Mutations in an antibody Fv modelled against Methanospirillum rubredoxin

Target, rubredoxin from Methanospirillum: MQIWSIRFGSFITPGDRYSDMAAWVCTKCGYVYDERFGDPEHGIVAGTLFEKIPDTWVCPRCKAAKPFFAKKKV

Starting Fv: VH: EVQLVESGGGLVRPGRSLRLSCTVSGFTLSDYYMSWVRQAPGKGLEWISFIRTKENGGTKEYAASVKGRFTISRDDSKNIAYLQMNSLKTEDTAVYYCTRIEIEIRRGHGYWYMDVWGQGTTVTVSS VL: DIQMTQSPSSLSASVGDRVTITCRTSQDLWYSYAWYQQKPGKAPKLLIFDVSTLHTGVPSRFSGSGSGTVFTLTISSLQPEDFAAYYCQQYKDMTFTFGQGTRLEIK

Here is the predicted structure of the unmutated complex.
């Protein structure tokens, strides 16, 4: 087992994929879910794509469900 | 050049229906939320409806003054948004604008605003 | 329901004057509002969003400020083309709301 190559290769920092990650805007209140930073206070680690967030997650600010979020394309 | 062109306005009697069209050019309709705003003669602006993108479920929102009577829709393949207006009342007399809603992020907060407007189409509801 | 109240409802001013239009809201909008200009017979156009951010092509004599429930639009030196109606607009809730408008007329 090569710890360095496997773990470093599978470990992605937010800066490594900045141009590929999106932000998602709550259309009810303007809260921004930025995939680079996640929502750690509610168990969503940095780098989590929005589509991978559990459907039970809600906007931390206004409690709107995921369908109310709009992707900001770059 | 980004353009929105409304059509379908006219003179109708109360209780009748009209369908307004908003033909877009210079951008990809499927990427944008679209909205309708009206202005009665001598009055201010009144937002009446918007429709989300298909990617966001295509869901719709209505002002209380038109809910249940008006239906917003989109045909992304034709680059046209629509407003179906049923059970028209004299109070619906107005210029109807379609608008493009842009999303912007600044300082970690999202903003929605109507960055492009059409020139409007006039609907007159009179007996 | 978010209520928007603009003041004044009309204003007479001369070219070169500095004018301020105020919009008050019934609840804290944070940064979720915009200003629009409408010239007679024409469609509205966006001036300012996010409190103070000028939309592309808007002259620097326009500025916005405010926080909480009170927001202002300022024109630092009026030009002939600035005589128009001005509307504030909120977009925080599920429904958009415009203020009732301010007509800026030439003195």
């Amino acid at each position: 087992m090569q710890i360095w190559s496997i773990r470093f290769g599978s470990f992605i920092t937010p800066g490594d994929r900045y141009s590929d990650m999106a932000a998602w805007v709550c259309t009810k209140c303007g809260y921004v879910y930025d995939e680079r930073f996640g929502d750690p206070e509610h168990g969503i680690v940095a780098g989590t794509l929005f589509e991978k967030i559990p459907d039970t997650w809600v906007c931390p600010r206004c409690k709107a469900a995921k369908p109310f979020f709009a992707k900001k394309k770059v | 050049e980004v353009q929105l062109v409304e059509s379908g306005g006219g003179l109708v009697r109360p209780g009748r229906s009209l369908r307004l069209s908003c033909t877009v050019s210079g951008f990809t309709l499927s990427d944008y939320y679209m909205s309708w705003v009206r202005q009665a003669p001598g009055k201010g602006l009144e937002w009446i409806s918007f429709i989300r993108t298909k990617e966001n479920g295509g869901t719709k929102e209505y002002a209380a003054s038109v809910k249940g009577r008006f239906t917003i829709s989109r045909d992304d393949s034709k680059n046209i948004a629509y407003l179906q207006m049923n059970s028209l009342k004299t109070e619906d007399t107005a210029v109807y604008y379609c608008t493009r809603i842009e999303i912007e992020i600044r300082r970690g907060h999202g903003y929605w605003y109507m960055d492009v407007w059409g020139q409007g189409t006039t609907v007159t509801v009179s007996s | 329901d978010i209520q928007m109240t603009q003041s004044p409802s009309s204003l007479s001013a001369s070219v070169g004057d500095r004018v301020t239009i105020t919009c008050r809201t019934s609840q804290d909008l944070w940064y979720s509002y915009a200003w629009y200009q409408q010239k007679p017979g024409k469609a509205p156009k966006l001036l300012i969003f996010d409190v103070s951010t000028l939309h592309t092509g808007v002259p620097s004599r326009f500025s916005g400020s405010g926080s909480g429930t009170v927001f202002t639009l300022t024109i630092s030196s009026l030009q002939p083309e600035d005589f128009a109606a001005y509307y504030c607009q909120q977009y925080k809730d599920m429904t958009f709301t415009f203020g009732q408008g301010t007509r800026l007329e030439i003195k």

The site comprised target strands and loops around Val25 to Val32 and Phe69 to Lys73, together with Arg61. Heavy-chain loops made most of the starting contacts, and light Trp30 lay against target Arg61. Antibody residues are marked heavy or light and numbered sequentially along each chain. All structures and outcomes were computed, and no affinity was measured.

The first variant combined heavy Tyr33 to Phe, heavy Trp112 to Phe and light Met94 to Ser, and was predicted to boost binding greatly. Heavy Phe33 kept target Thr27 but lost Ala70, while heavy Phe112 added target Gly30 to the contacts with Val25 and Thr27. Light Ser94 formed a backbone hydrogen bond with target Lys28, which methionine had only grazed. Light Tyr91 engaged target Thr27 and heavy Arg52 reached target Phe68, although heavy His109 lost its hydrogen bond to target Arg61. Together, the smaller side chains may have let the target loop sit closer. This became the parent sequence.

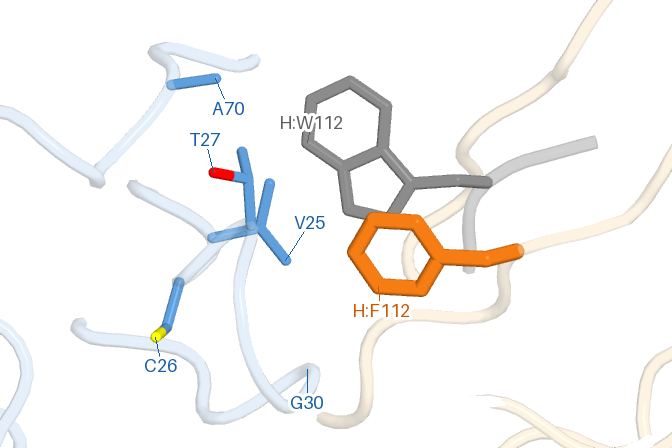
Heavy Trp112 to Phe beside target Val25, Thr27 and Gly30, with the old side chain gray, the new one orange and target residues blue. The close-ups each come from a single predicted structure, whose polar contacts are dashed; only those that persist from model to model count as bonds in the text.

Heavy Phe33 to Leu, Asn56 to Asp and Gly110 to Ala gave a far poorer predicted binder. The original residues had packed against target Thr27, bonded to the Phe69 backbone and paired with the Gly30 backbone, respectively. No reliable complex emerged, leaving the cause unresolved.

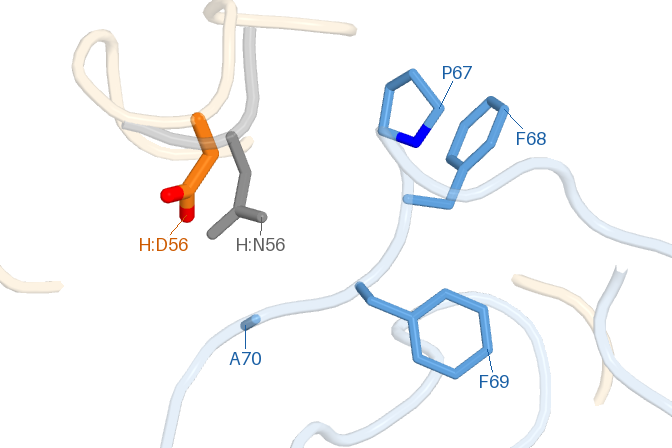
Heavy Asn56 to Asp, overlaid on the parent pose near target Phe69 and Ala70.

With heavy Phe112 to Tyr and light Tyr91 to Phe, the modelled interaction got much weaker. One mutation added a hydroxyl to the ring facing target Val25, Thr27 and Gly30. The other removed one from a residue that had bonded to the Thr27 backbone. The resulting binding geometry was uncertain.

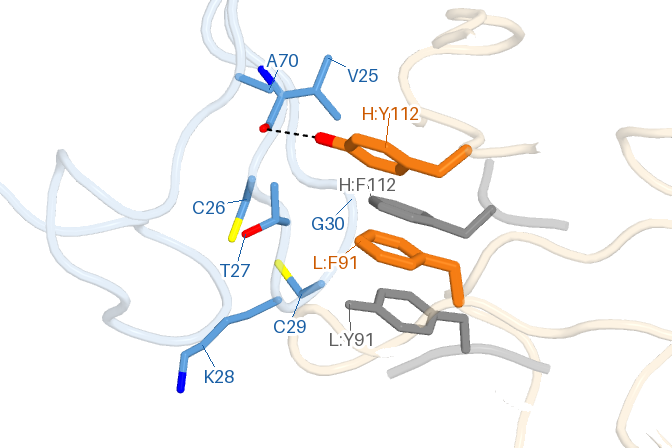
Heavy Phe112 to Tyr and light Tyr91 to Phe around target Val25 to Gly30.

Heavy Glu55 to Ala with light Tyr91 to Phe was predicted to be beneficial. The glutamate, initially paired with target Lys73, had no stable partner in the parent, and alanine brushed target Pro67. Light Phe91 gave up the hydrogen bond but packed against both target Thr27 and Lys28. Its acceptance here suggested that heavy Tyr112 had been the previous variant's liability. Both mutations entered the parent sequence.

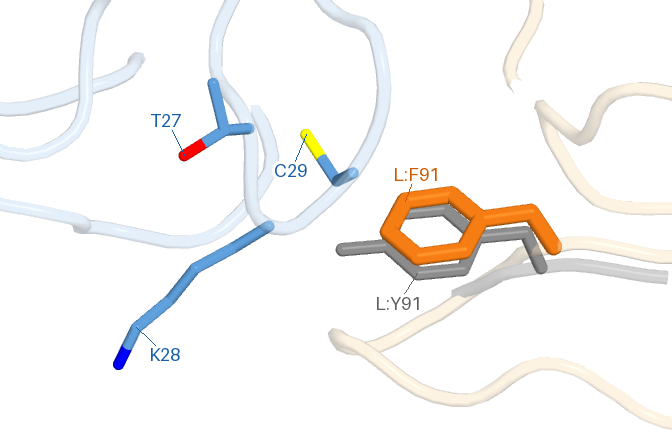
Light Tyr91 to Phe beside target Thr27, Lys28 and Cys29.

Heavy His109 to Gln and light Trp30 to Gly were together predicted to be neutral, and were not kept. Glutamine replaced glancing contacts with a hydrogen bond to target Arg61, while glycine lost tryptophan's slight contact with that residue. The effects may have cancelled.

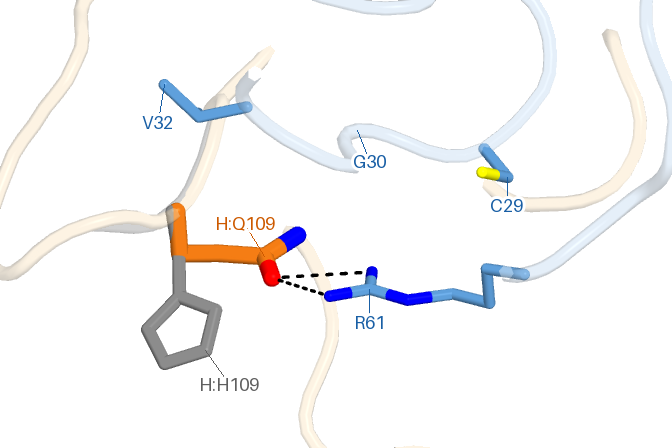
Heavy His109 to Gln near target Gly30, Val32 and Arg61.

Mutating heavy Phe33 to Tyr, Gly108 to Ser and Phe112 to Trp was predicted to diminish binding sharply. Both phenylalanines had rested on target Thr27, and the glycine had skimmed target Val32. The Fv could not be placed with confidence, but restoring the larger starting side chains plausibly crowded Thr27.

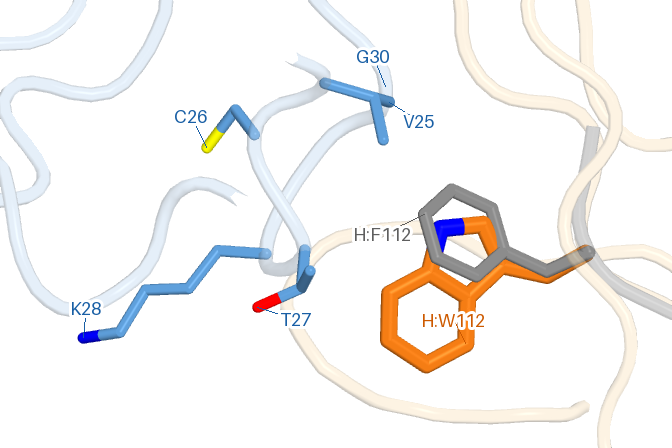
Heavy Phe112 to Trp, overlaid on the parent pose near target Val25, Thr27 and Gly30.

A variant carrying heavy Gly110 to His, heavy Phe112 to Tyr and light Phe91 to Met was predicted to be strongly deleterious. These positions had supplied the backbone bond to target Gly30 and packing around Thr27. No dependable pose was obtained, though a side chain at heavy position 110 might obstruct so close a backbone approach.

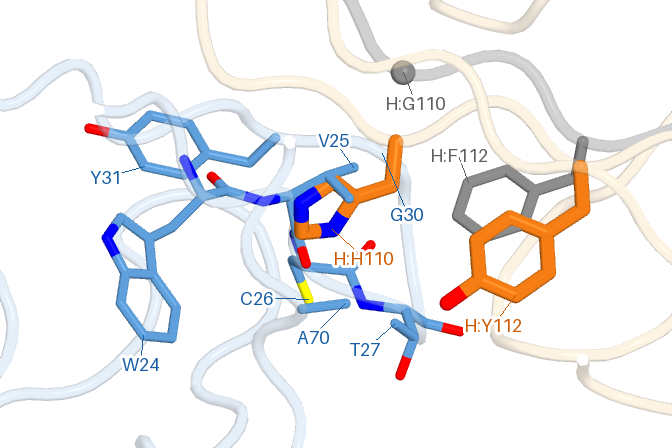
Heavy Gly110 to His and Phe112 to Tyr, overlaid on the parent pose near target Val25, Thr27 and Gly30.

Heavy Glu102 to Ile with light Phe91 to Lys made the modelled interaction far weaker. Isoleucine lost a marginal contact with target Lys72. Lysine exchanged aromatic packing against target Thr27 and Lys28 for hydrogen bonds to their backbones. Those bonds may not have repaid the cost of partly burying a charge.

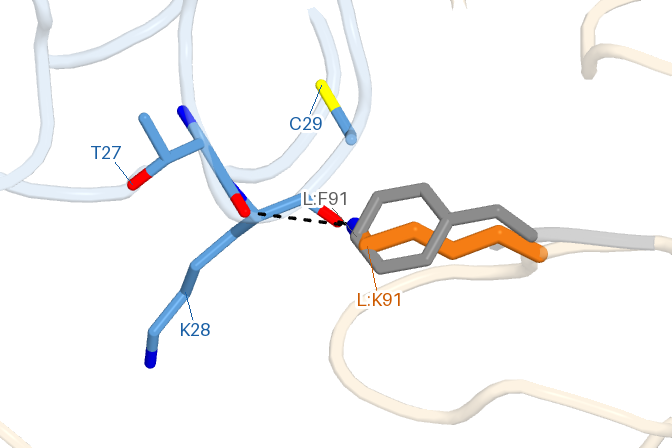
Light Phe91 to Lys near target Thr27 and Lys28, with the parent overlaid on the variant pose.

Predicted binding after heavy Ile103 to Val and Gly110 to Glu fell steeply. Isoleucine had covered target Val25 and made a backbone hydrogen bond to Lys72, and glycine had paired with target Gly30. The complex was poorly defined, but the result again fitted a need for glycine there.

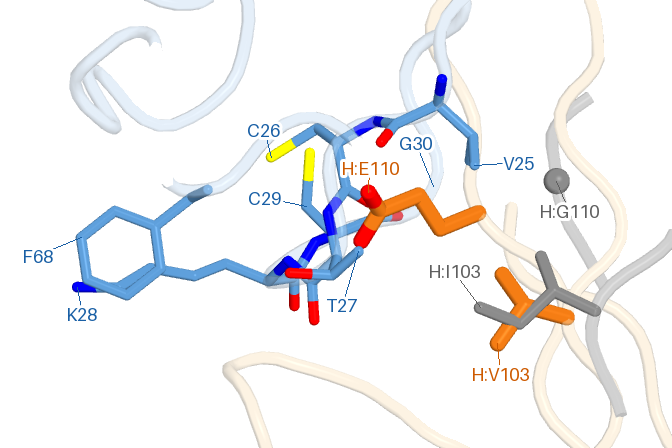
Heavy Ile103 to Val and Gly110 to Glu, overlaid on the parent pose near target Val25 and Gly30.

Heavy Gly57 to Leu, Glu104 to Ser and His109 to Gln produced a better predicted binder. Leucine reached the nonpolar ring of target Pro67, where glycine had made no lasting contact, and glutamine again bonded to target Arg61. Heavy position 104 had no stable partner before or after. The added hydrophobic packing was a plausible contributor, although no mutation was tested alone. All three joined the parent sequence.

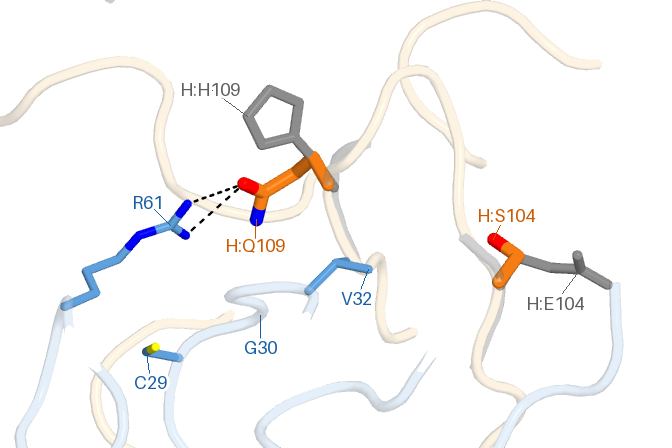
Heavy His109 to Gln and Glu104 to Ser, with target Gly30, Val32 and Arg61.

Heavy Arg106 to Leu, light Asp93 to Asn and light Thr95 to Arg left predicted binding about the same, and the parent was retained. Only light position 93 engaged the target, through a backbone-to-backbone bond with Lys28 that either residue could make.

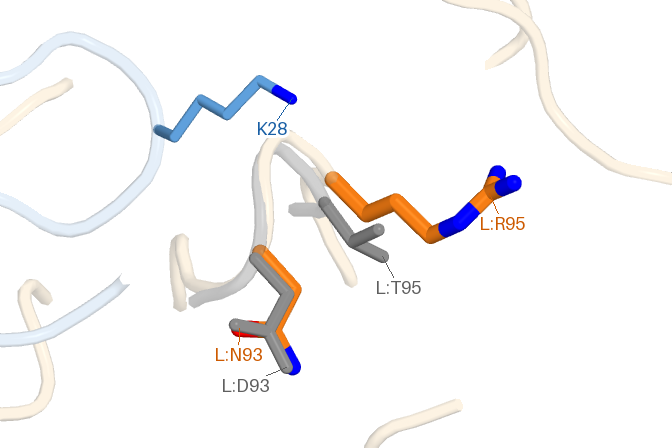
Light Asp93 to Asn and Thr95 to Arg near target Lys28.

The combination of heavy Phe50 to Tyr, Ile105 to Asp and Phe112 to Pro was predicted to be highly deleterious. Heavy Phe50 had only grazed target Thr27, whereas heavy Ile105 had packed against target Val25, Val32 and Lys72. Aspartate would probably suit those valines poorly, and proline removed an aromatic ring from the same patch. No trustworthy pose was available to distinguish these explanations.

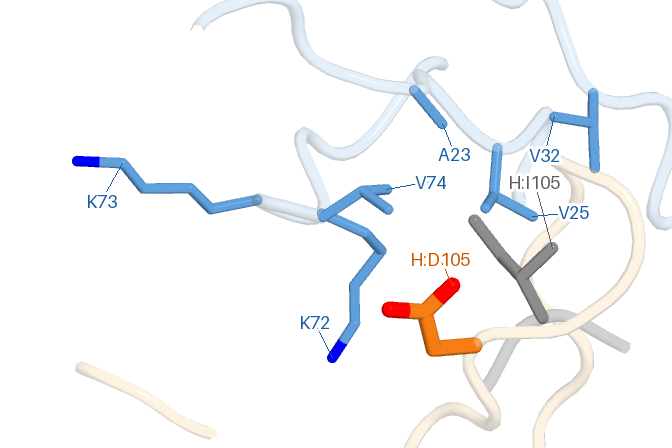
Heavy Ile105 to Asp, overlaid on the parent pose near target Val25, Val32 and Lys72.

Light Asp93 to Asn and Thr95 to Arg, now without a heavy-chain mutation, were predicted to be neutral and were not adopted. The backbone bond to target Lys28 persisted, and the arginine again found no steady partner.

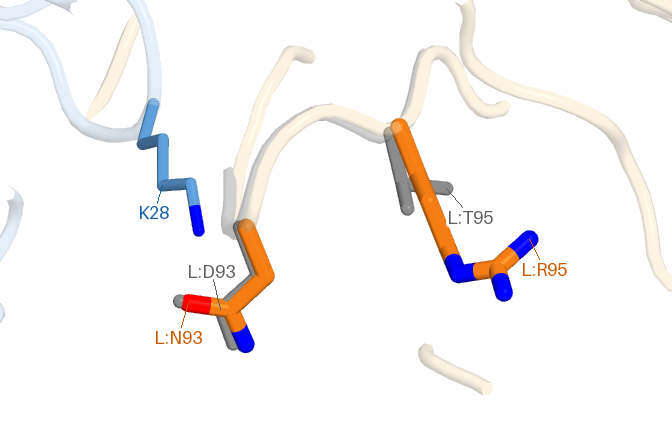
Target Lys28 with light Asp93 to Asn and Thr95 to Arg.

With heavy Arg52 to Gln, heavy Leu57 to Met and light Asp93 to Tyr, the modelled interaction got weaker. Arginine had bonded to the backbone and side chain of target Thr27 and packed against Thr27 and Phe68. The shorter glutamine bonded instead to the target Pro67 backbone. The other two positions kept their contacts, while heavy Phe33 shifted from target Thr27 to Ala70. A looser hold on Thr27 seemed the likeliest cause.

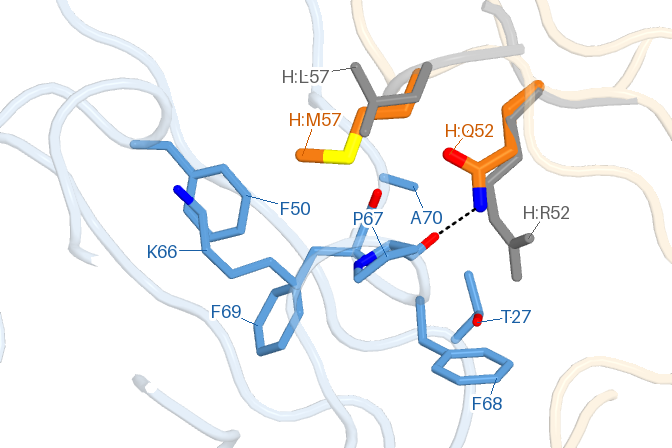
Heavy Arg52 to Gln and Leu57 to Met near target Thr27, Pro67 and Phe68, with the parent overlaid on the variant pose.

Heavy Leu57 to Tyr, Ile103 to Val and Gln109 to Asp yielded a much poorer predicted binder. Tyrosine still met target Pro67, and valine packed against target Val25 and Lys72 but lost the backbone bond to the latter. Salt bridges formed from heavy Asp109 and Asp31 to target Arg61 and Lys73, respectively. They apparently did not offset the losses, which included heavy Arg52's packing and backbone bond at target Thr27.

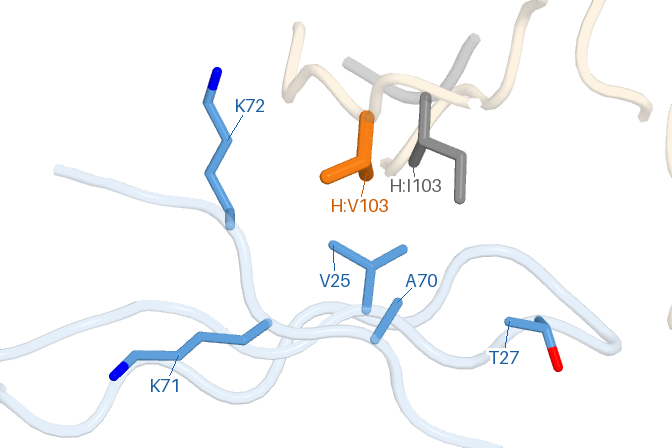
Heavy Ile103 to Val beside target Val25 and Lys72.

Changing heavy Phe50 to Leu and light Trp30 to Leu had little predicted effect, so the parent stood. A faint contact with target Thr27 and packing against Arg61 disappeared, while light Tyr31 gained contact with target Cys29, perhaps compensating.

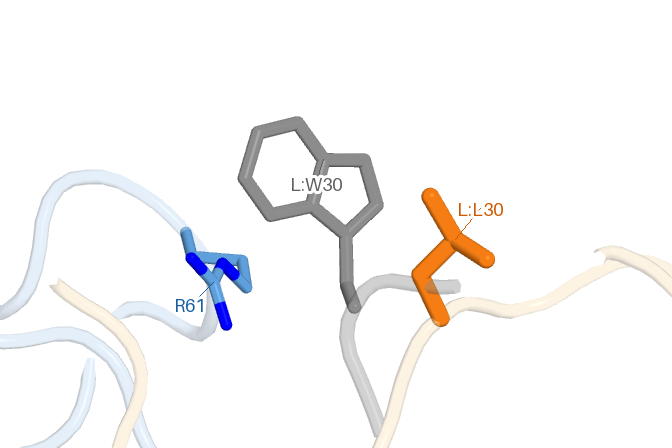
Light Trp30 to Leu near target Arg61.

Heavy Phe50 to Trp with heavy Gly108 to Arg was predicted to be neutral and was not carried forward. Tryptophan only brushed target Thr27, as phenylalanine had. Arginine reached target Phe37 where glycine had skimmed Val32, but heavy Phe112 lost contact with target Gly30, possibly an even trade.

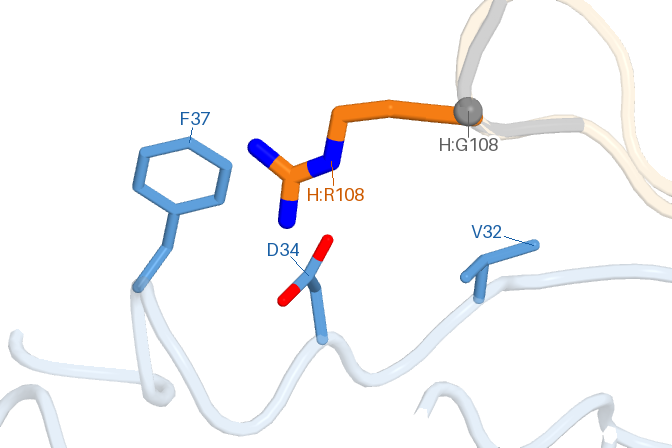
Heavy Gly108 to Arg near target Val32, Asp34 and Phe37.

The best design overall carried heavy Phe33, Ala55, Leu57, Ser104, Gln109 and Phe112 with light Phe91 and Ser94. It was a far better predicted binder than the starting Fv, and its interface was modelled with confidence.

Final Fv: VH: EVQLVESGGGLVRPGRSLRLSCTVSGFTLSDYFMSWVRQAPGKGLEWISFIRTKANLGTKEYAASVKGRFTISRDDSKNIAYLQMNSLKTEDTAVYYCTRIEISIRRGQGYFYMDVWGQGTTVTVSS VL: DIQMTQSPSSLSASVGDRVTITCRTSQDLWYSYAWYQQKPGKAPKLLIFDVSTLHTGVPSRFSGSGSGTVFTLTISSLQPEDFAAYYCQQFKDSTFTFGQGTRLEIK

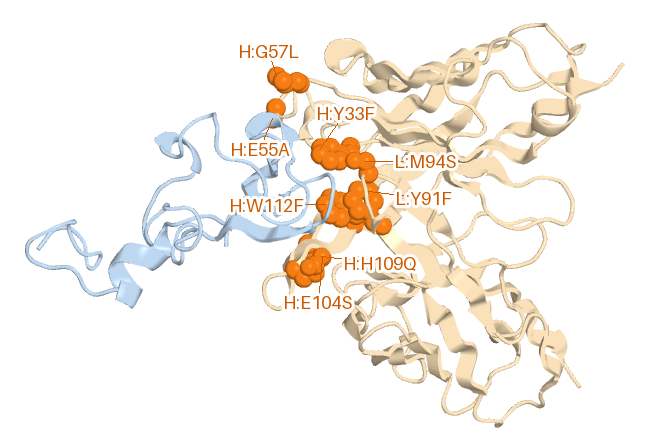
The final complex, with the target pale blue, the Fv pale orange and side chains that differ from the start as orange spheres.

The predictions favored a close fit around target Val25 to Gly30, although each preference was inferred from mutations made in groups. Target Thr27 was best served by phenylalanines at heavy 33, heavy 112 and light 91, with heavy Arg52 supplying hydrogen bonds. Isoleucines at heavy 103 and 105 covered the target valines. Heavy Gly110 paired backbones with target Gly30, as light position 93 and the small light Ser94 did with target Lys28. At the edges, the favored design placed nonpolar heavy Leu57 on target Pro67, and the neutral amides heavy Asn56 and Gln109 at the target Phe69 backbone and Arg61. Heavy positions 50 and 106 and light positions 30, 93 and 95 tolerated change without predicted gain. The models argued against replacing heavy Gly110, Phe112 or Arg52, shortening heavy Ile103, or putting a charge in place of nonpolar packing at heavy 105 or light 91.